Here is our target, peptide-methionine (S)-S-oxide reductase from Neoptera: MDNTVNHSVVHNNSTPFQTATFGMGCFWGADCLFGATTGVLRTKVGYAGGTKVNPKYRDLGDHTEVISIDFDPTIISYEQLLDLFWNNHEYGLTKKIKRQYMSLILTHSAEQREIANRSRQTEQGKRTPEVIITEIADAGVFYPAEDVVKVQSAKRGGRGLWVN

And here is our starting nanobody: QVQLQESGGGLVQAGDSLRLSCAASGRTNIVFTMGWFRQAPGKEREFVAGINSVGGKTHYADFVKGRFTISRDNVKNTVYLQMNSLKPEDTAVYYCAASYSVIYIGRESRYNYWGQGTQVTVSS

In silico complex, binder last:
């Protein structure tokens, strides 16, 4: 926080960001996608959606690998982030896979839950007779991925590069 | 919504060149991939070429064999298909398409918006 001036105020007194959280398999593709998206302010990779406290990359319990996205809603909407979500993974959308890599939307408000449910219904219409199995749930605790993940198992395609 | 407008089709002779253009308008901020497909009478629509805005990666169908080049002007949200050494079998309606996907450049099912098509006819 160095630039006390601007910001001050900077912050942000009247222009808050929102957060979106998605599980969509490999972190690498998600980080590249959302990192290249105008209106996304920052991304973090980690674990969420389960109940285990302090999961680690070798012992996630019931958590899913997720990306947390802070975005400026005056530049990009939650609906647009969902459009990117649906169109940038395939595993887990209609075929059950490990919970670690499942297709998952964790919502941060009642509005996000309503939008996510409508978005899934629209996407389901495009993919019938396949059935979308993406889970939609309220966001709980997000656990950032630890430094050891940088050694990667390829979280596949450089996941360690986005962990902090 | 995204609207796509193709132009540049027409009648040419075998061996000639033709350049197709496709301009995207509307909610284009998350259109990361644009591509060309074609459909000849009695055949299924097939992928021709695609390009994404992340790194400018391109993908071509095997039948192109270096004769076509796709390029993109990201400021204008316009893609171009330069078609050289045209053959009668290139005769088809060419469709521009746009996708929210970065990685599924050659997959028709991953394209979210489609233009009306422009006819290309190559006579011998």
């Amino acid at each position: 926080m160095d630039n006390t001036v601007n910001h001050s105020v900077v912050h942000n007194n009247s222009t808050p960001f929102q957060t979106a959280t998605f599980g969509m398999g490999c972190f690498w593709g998600a980080d590249c996608l959302f990192g290249a998206t105008t209106g996304v302010l920052r991304t973090k990779v980690g674990y969420a959606g389960g109940t285990k406290v302090n999961p680690k990359y070798r012992d996630l319990g019931d958590h899913t690998e997720v990306i947390s996205i802070d975005f400026d809603p005056t530049i990009i909407s939650y609906e647009q982030l969902l459009d990117l979500f649906w169109n940038n993974h395939e595993y887990g959308l209609t075929k059950k896979i490990k919970r670690q890599y499942m297709s998952l939307i964790l919502t941060h408000s009642a509005e996000q839950r309503e939008i996510a449910n409508r978005s899934r219904q629209t996407e389901q219409g495009k993919r019938t007779p396949e059935v979308i199995i993406t889970e939609i749930a309220d966001a709980g605790v997000f656990y950032p991925a630890e430094d050891v993940v940088k050694v990667q198992s390829a979280k596949r395609g450089g996941r360690g590069l986005w962990v902090n | 919504q995204v609207q796509l407008q193709e132009s540049g089709g027409g009648l040419v002779q075998a061996g000639d060149s033709l350049r197709l253009s496709c301009a995207a308008s509307g909610r284009t901020n998350i259109v990361f991939t644009m591509g060309w497909f074609r459909q000849a009478p009695g055949k299924e629509r097939e992928f021709v070429a695609g390009i994404n805005s992340v790194g400018g990666k391109t993908h071509y169908a095997d039948f192109v064999k270096g004769r076509f080049t796709i390029s993109r002007d990201n400021v204008k949200n316009t893609v171009y298909l330069q078609m050289n050494s045209l053959k009668p079998e290139d005769t088809a309606v060419y469709y521009c398409a746009a996708s929210y996907s970065v990685i599924y450049i050659g997959r028709e099912s991953r394209y979210n918006y489609w233009g009306q098509g422009t006819q290309v006819t190559v006579s011998s």

We number residues sequentially along each chain, without an antibody scheme. Every structure and every effect on binding here is computed, not measured.

Let's look at the site. The nanobody's CDR1 meets a greasy patch: I30 rests on target I76, Q80 and L84, and F32 on target L33, T37 and L84. Its CDR3 meets more polar ground, hydrogen-bonding around target N87 and N88 and forming salt bridges to target E90. Each mutant is compared with the parent, our best design so far.

## Mutant 1: V102H and Y104S

In silico, this mutant's affinity falls below the parent's. In CDR3, H102 keeps valine's backbone hydrogen bond to target N88, adds another, and packs against target L33 and N88. But the small S104 loses tyrosine's contact with N88, and the pose shifts. Extra contacts at one position need not improve the whole.

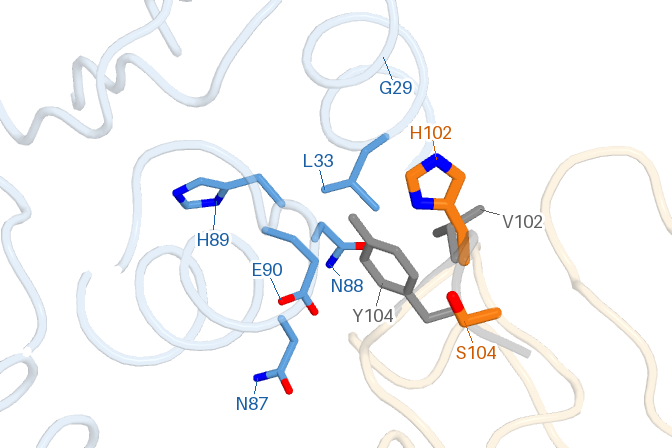
V102H and Y104S near target L33, N88 and E90, with old side chains gray, new ones orange and target residues blue. Only one of the repeated predictions is pictured each time, with dashes for its possible hydrogen bonds; only those that persist from model to model count as bonds in the text.

## Mutant 2: R27L and S101Q

This pair is predicted to impair binding. In CDR1, leucine gives up arginine's contact with target Q80, while binder N29 switches its hydrogen bond from Q80 to the target's T38 backbone. In CDR3, serine bonds to the backbone of target N87, but the longer glutamine only grazes N87 and N88.

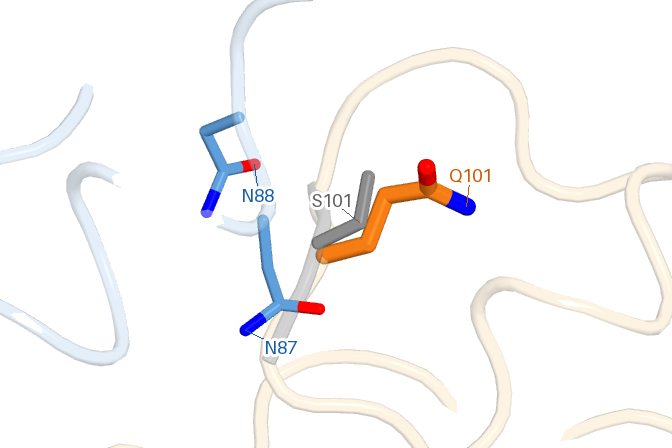
S101Q beside target N87 and N88.

## Mutant 3: S101Q and R110K

With these mutations, predicted binding weakens sharply, and no reliable pose emerges. The parent's R110, in CDR3, forms a salt bridge to target E90 and hydrogen-bonds to the backbone of target W86 and H89. Lysine keeps the charge but lacks arginine's broad array of donors. That may compound the loss of the serine.

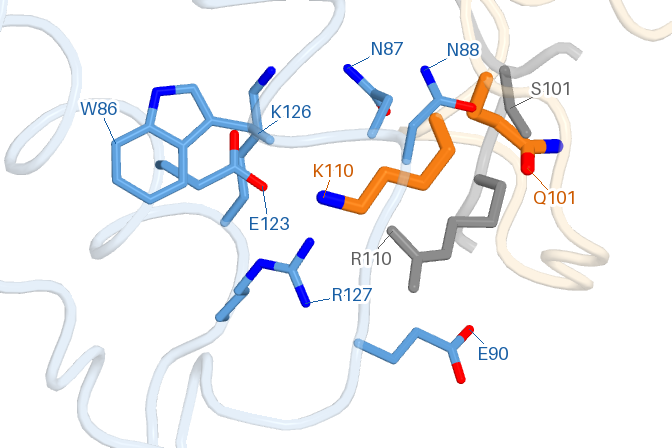
R110K and S101Q near target W86, N87, N88 and E90.

## Mutant 4: F32L and S101R

The computed affinity drops far below the parent's, and the nanobody cannot be placed with confidence. Leucine offers target L33 and L84 less surface than phenylalanine, and arginine may be too bulky where serine approaches the target backbone. Either could be responsible.

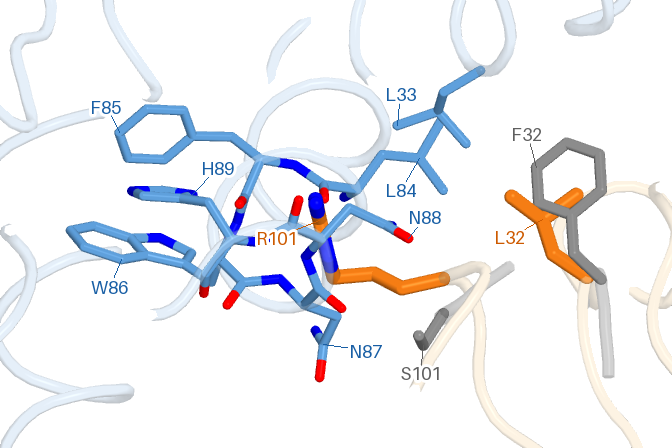
S101R and F32L laid onto the parent's pose, near target L33, L84 and N87.

## Mutant 5: Y100H and R110D

These two are expected to impair binding severely, and the pose becomes uncertain. Histidine shrinks the CDR3 ring that lies against target D83 and N87. Aspartate puts a negative charge where arginine pairs with target E90, so repulsion is plausible.

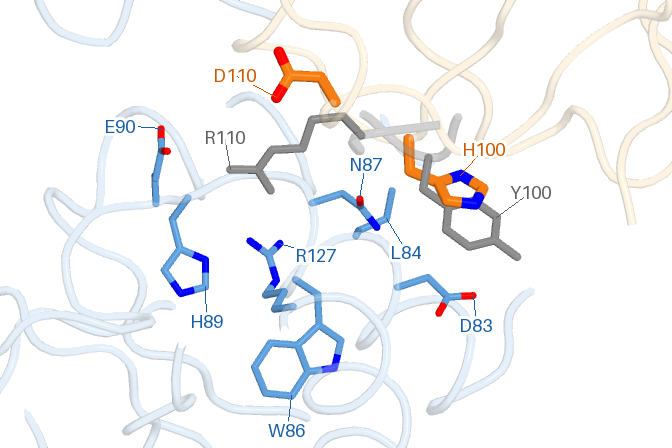
Y100H and R110D near target D83, N87 and E90.

## Mutant 6: Y100V and Y104G

Here modelled binding weakens. V100 keeps the backbone hydrogen bond to target N88 and the packing on N87, but no longer reaches D83. G104 loses tyrosine's contact with N88. Binder R110 is no longer near the like-charged target R127, but any relief seems too little to repay the loss of two rings.

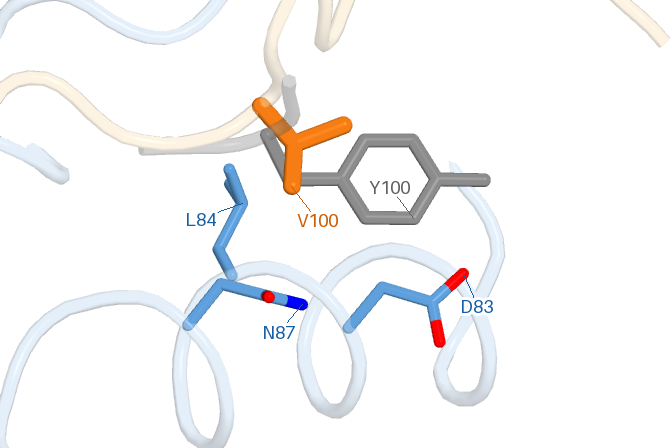
Y100V beside target D83, L84 and N87.

## Mutant 7: I30V and R110H

In silico, affinity declines steeply, with no trustworthy pose to inspect. Valine trims a carbon from the side chain covering target I76, Q80 and L84. Histidine, short and mostly neutral, is unlikely to reproduce arginine's salt bridge to target E90.

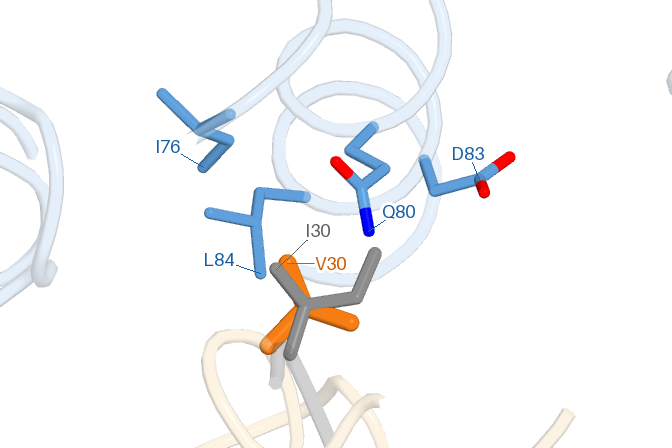
I30V beside target I76, Q80 and L84.

## Mutant 8: F32L and N112I

This combination is predicted to do great harm to binding, and its placement is unresolved. In CDR3, isoleucine cannot make asparagine's side-chain hydrogen bond to target N87. Both mutants carrying F32L lose a dependable pose, which hints that the ring matters, though neither isolates it.

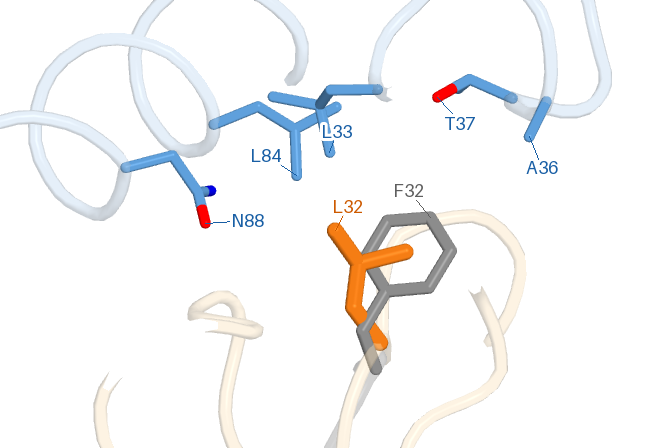
F32L near target L33, A36, T37 and L84.

## Mutant 9: I30Y and F32T

With this pair, predicted binding weakens greatly, and no convincing complex forms. Both binder residues that pack on target L84 change at once. Tyrosine may crowd the space isoleucine fills, while the small, polar threonine would cover little of the greasy patch.

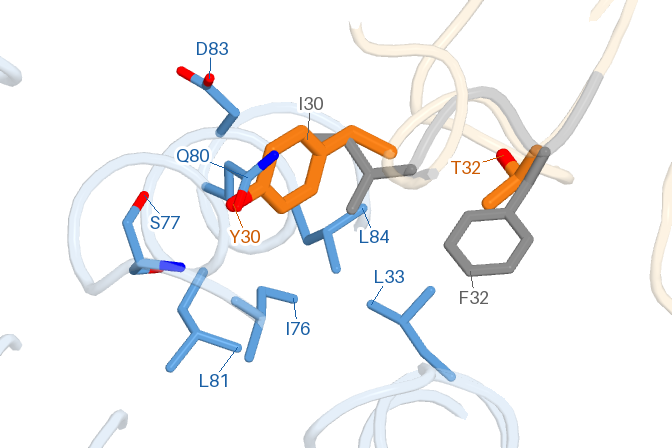
I30Y and F32T laid onto the parent's pose, near target L33, I76, Q80 and L84.

## Mutant 10: N29R and R110M

The modelled affinity is lower than the parent's. In CDR1, R29 trades asparagine's hydrogen bond to target Q80 for one to the I75 backbone, and packs on target T38 and I75. M110 rests on target N87 but loses arginine's salt bridge and backbone bonds, while binder Y104 picks up contact with target E90. Notice that a pose survives, so it does not strictly require a positive charge at 110.

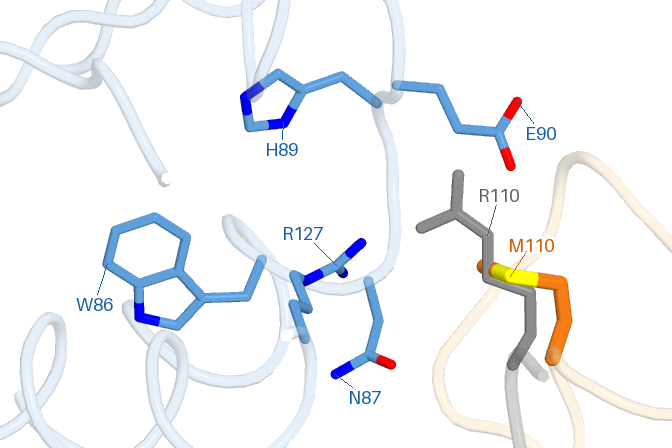
R110M near target W86, N87, H89 and E90.

## Mutant 11: R27G and I30F

These mutations are expected to weaken binding a great deal, and they leave the pose in doubt. Glycine removes the side chain resting on target Q80 and may loosen CDR1. Phenylalanine is hydrophobic like isoleucine, but its flat ring may fit poorly against target I76 and L84.

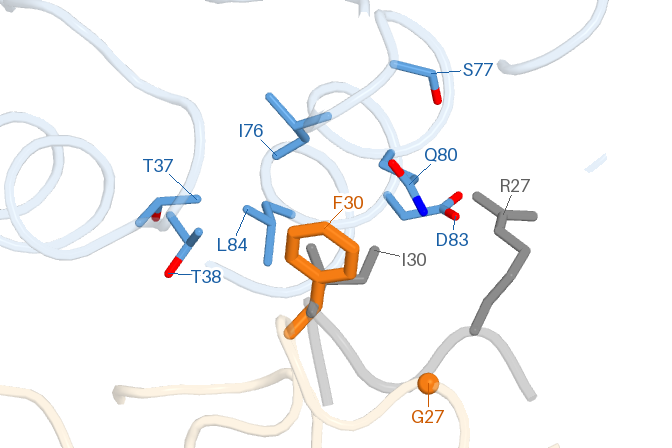
I30F and R27G near target I76, Q80 and L84.

## Mutant 12: N52I and V54I

With these two, predicted binding improves. Both sit in CDR2, where N52 has no lasting contact and V54 only brushes target A36. Now I52 packs on target W162, and I54 on target L33 and A36, so the gain plausibly comes from burying more nonpolar surface. In CDR3, I103 also gains contact with target H89, and R110 a hydrogen bond to the target's N87 backbone. We carry both mutations forward as the new parent.

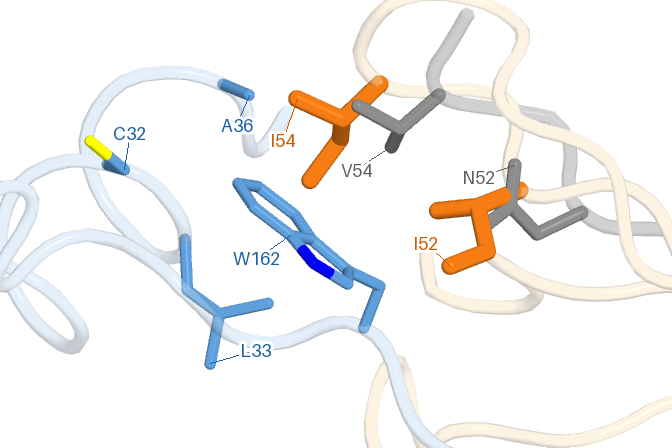
V54I and N52I near target L33, A36 and W162.

## Mutant 13: Y104L and N112D

In silico, affinity declines relative to the new parent, whose Y104 lies against target E90 and V163. Leucine keeps the E90 contact and swaps packing on V163 for a backbone hydrogen bond. Aspartate loses asparagine's faint touch on target N87. These modest changes do not clearly explain the decline.

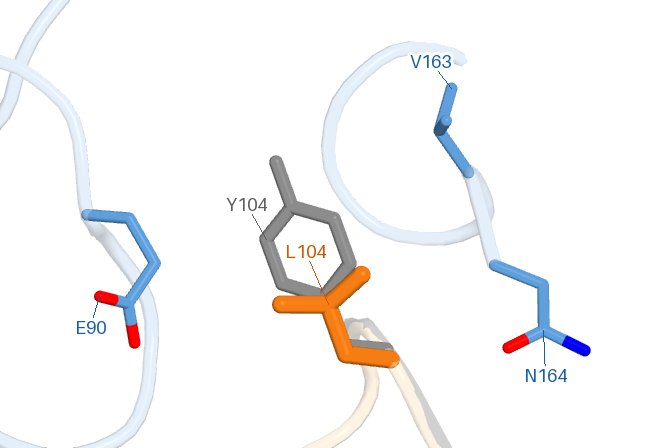
Y104L beside target E90, V163 and N164.

## Mutant 14: G56D and N112Q

This pair is predicted to improve binding. Glutamine, one carbon longer than asparagine, turns a glancing contact with target N87 into a hydrogen bond, and binder R110 gains packing on target E90. Neither glycine nor aspartate at CDR2 position 56 makes a stable target contact. The extra reach at 112 is a tempting explanation, but we cannot separate the mutations. Both go into the new parent.

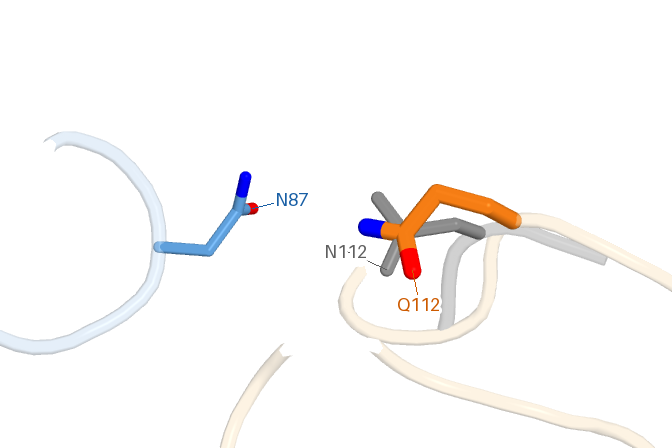
N112Q beside target N87.

## Mutant 15: I103A and Y104F

With these changes, computed binding weakens sharply. Alanine loses isoleucine's packing on target N88 and H89. The parent's Y104 lies against target E90 and N164, whereas phenylalanine, lacking the hydroxyl, just skims E90. Binder R110 also loses its bond to the target's N87 backbone, and new packing of binder R27 on target Q80 does not appear to compensate.

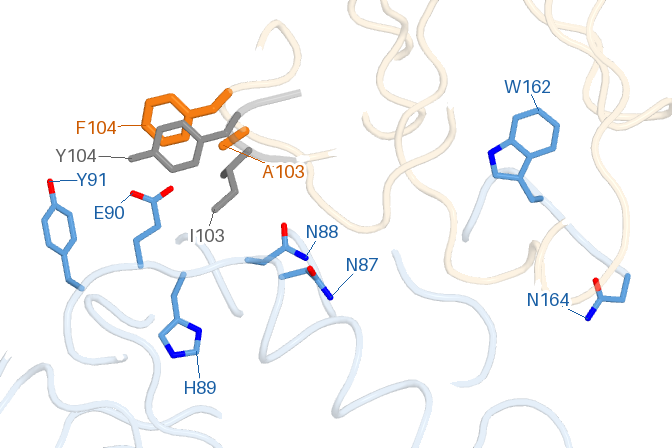
I103A and Y104F near target N88, H89, E90 and N164.

## What this target wants

Our best design is mutant 14, carrying N52I, V54I, G56D and N112Q. It has a confidently modelled interface and is predicted to bind far better than the start.

Here is its sequence: QVQLQESGGGLVQAGDSLRLSCAASGRTNIVFTMGWFRQAPGKEREFVAGIISIGDKTHYADFVKGRFTISRDNVKNTVYLQMNSLKPEDTAVYYCAASYSVIYIGRESRYQYWGQGTQVTVSS

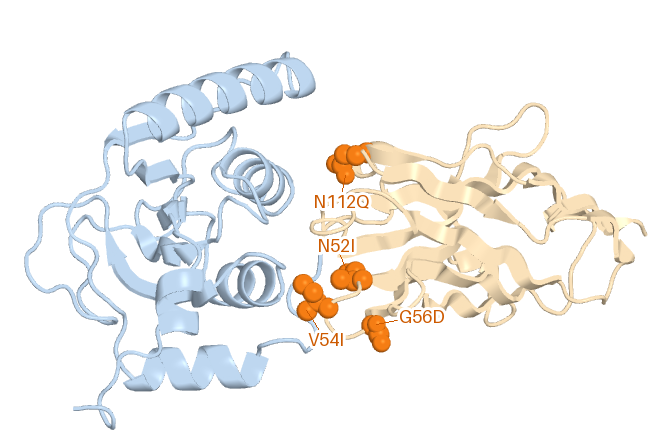
The final complex, with the target pale blue, the binder pale orange and side chains that differ from the start as orange spheres.

Our mutations come in pairs, so the lessons for single positions are inferences. On the greasy patch around target L33, A36 and L84, the predictions favor well-fitted hydrophobic side chains: binder I30, F32 and I54. I52 accompanies the gain, although in the final model it is binder V102 that packs on target W162. At the edge, polar R27 and N29 hydrogen-bond to target Q80.

Along target N87 to E90, the predictions favor a small hydrogen-bonding serine at binder 101, arginine at 110 for the salt bridge to E90, and glutamine at 112 to reach N87. Binder Y100, I103 and Y104 supply the packing, while the backbone at 100 and 102 bonds to target N88.

They argue against resizing binder 30 or 32, enlarging 101, trimming 100, 103 or 104, and replacing R110, even with lysine.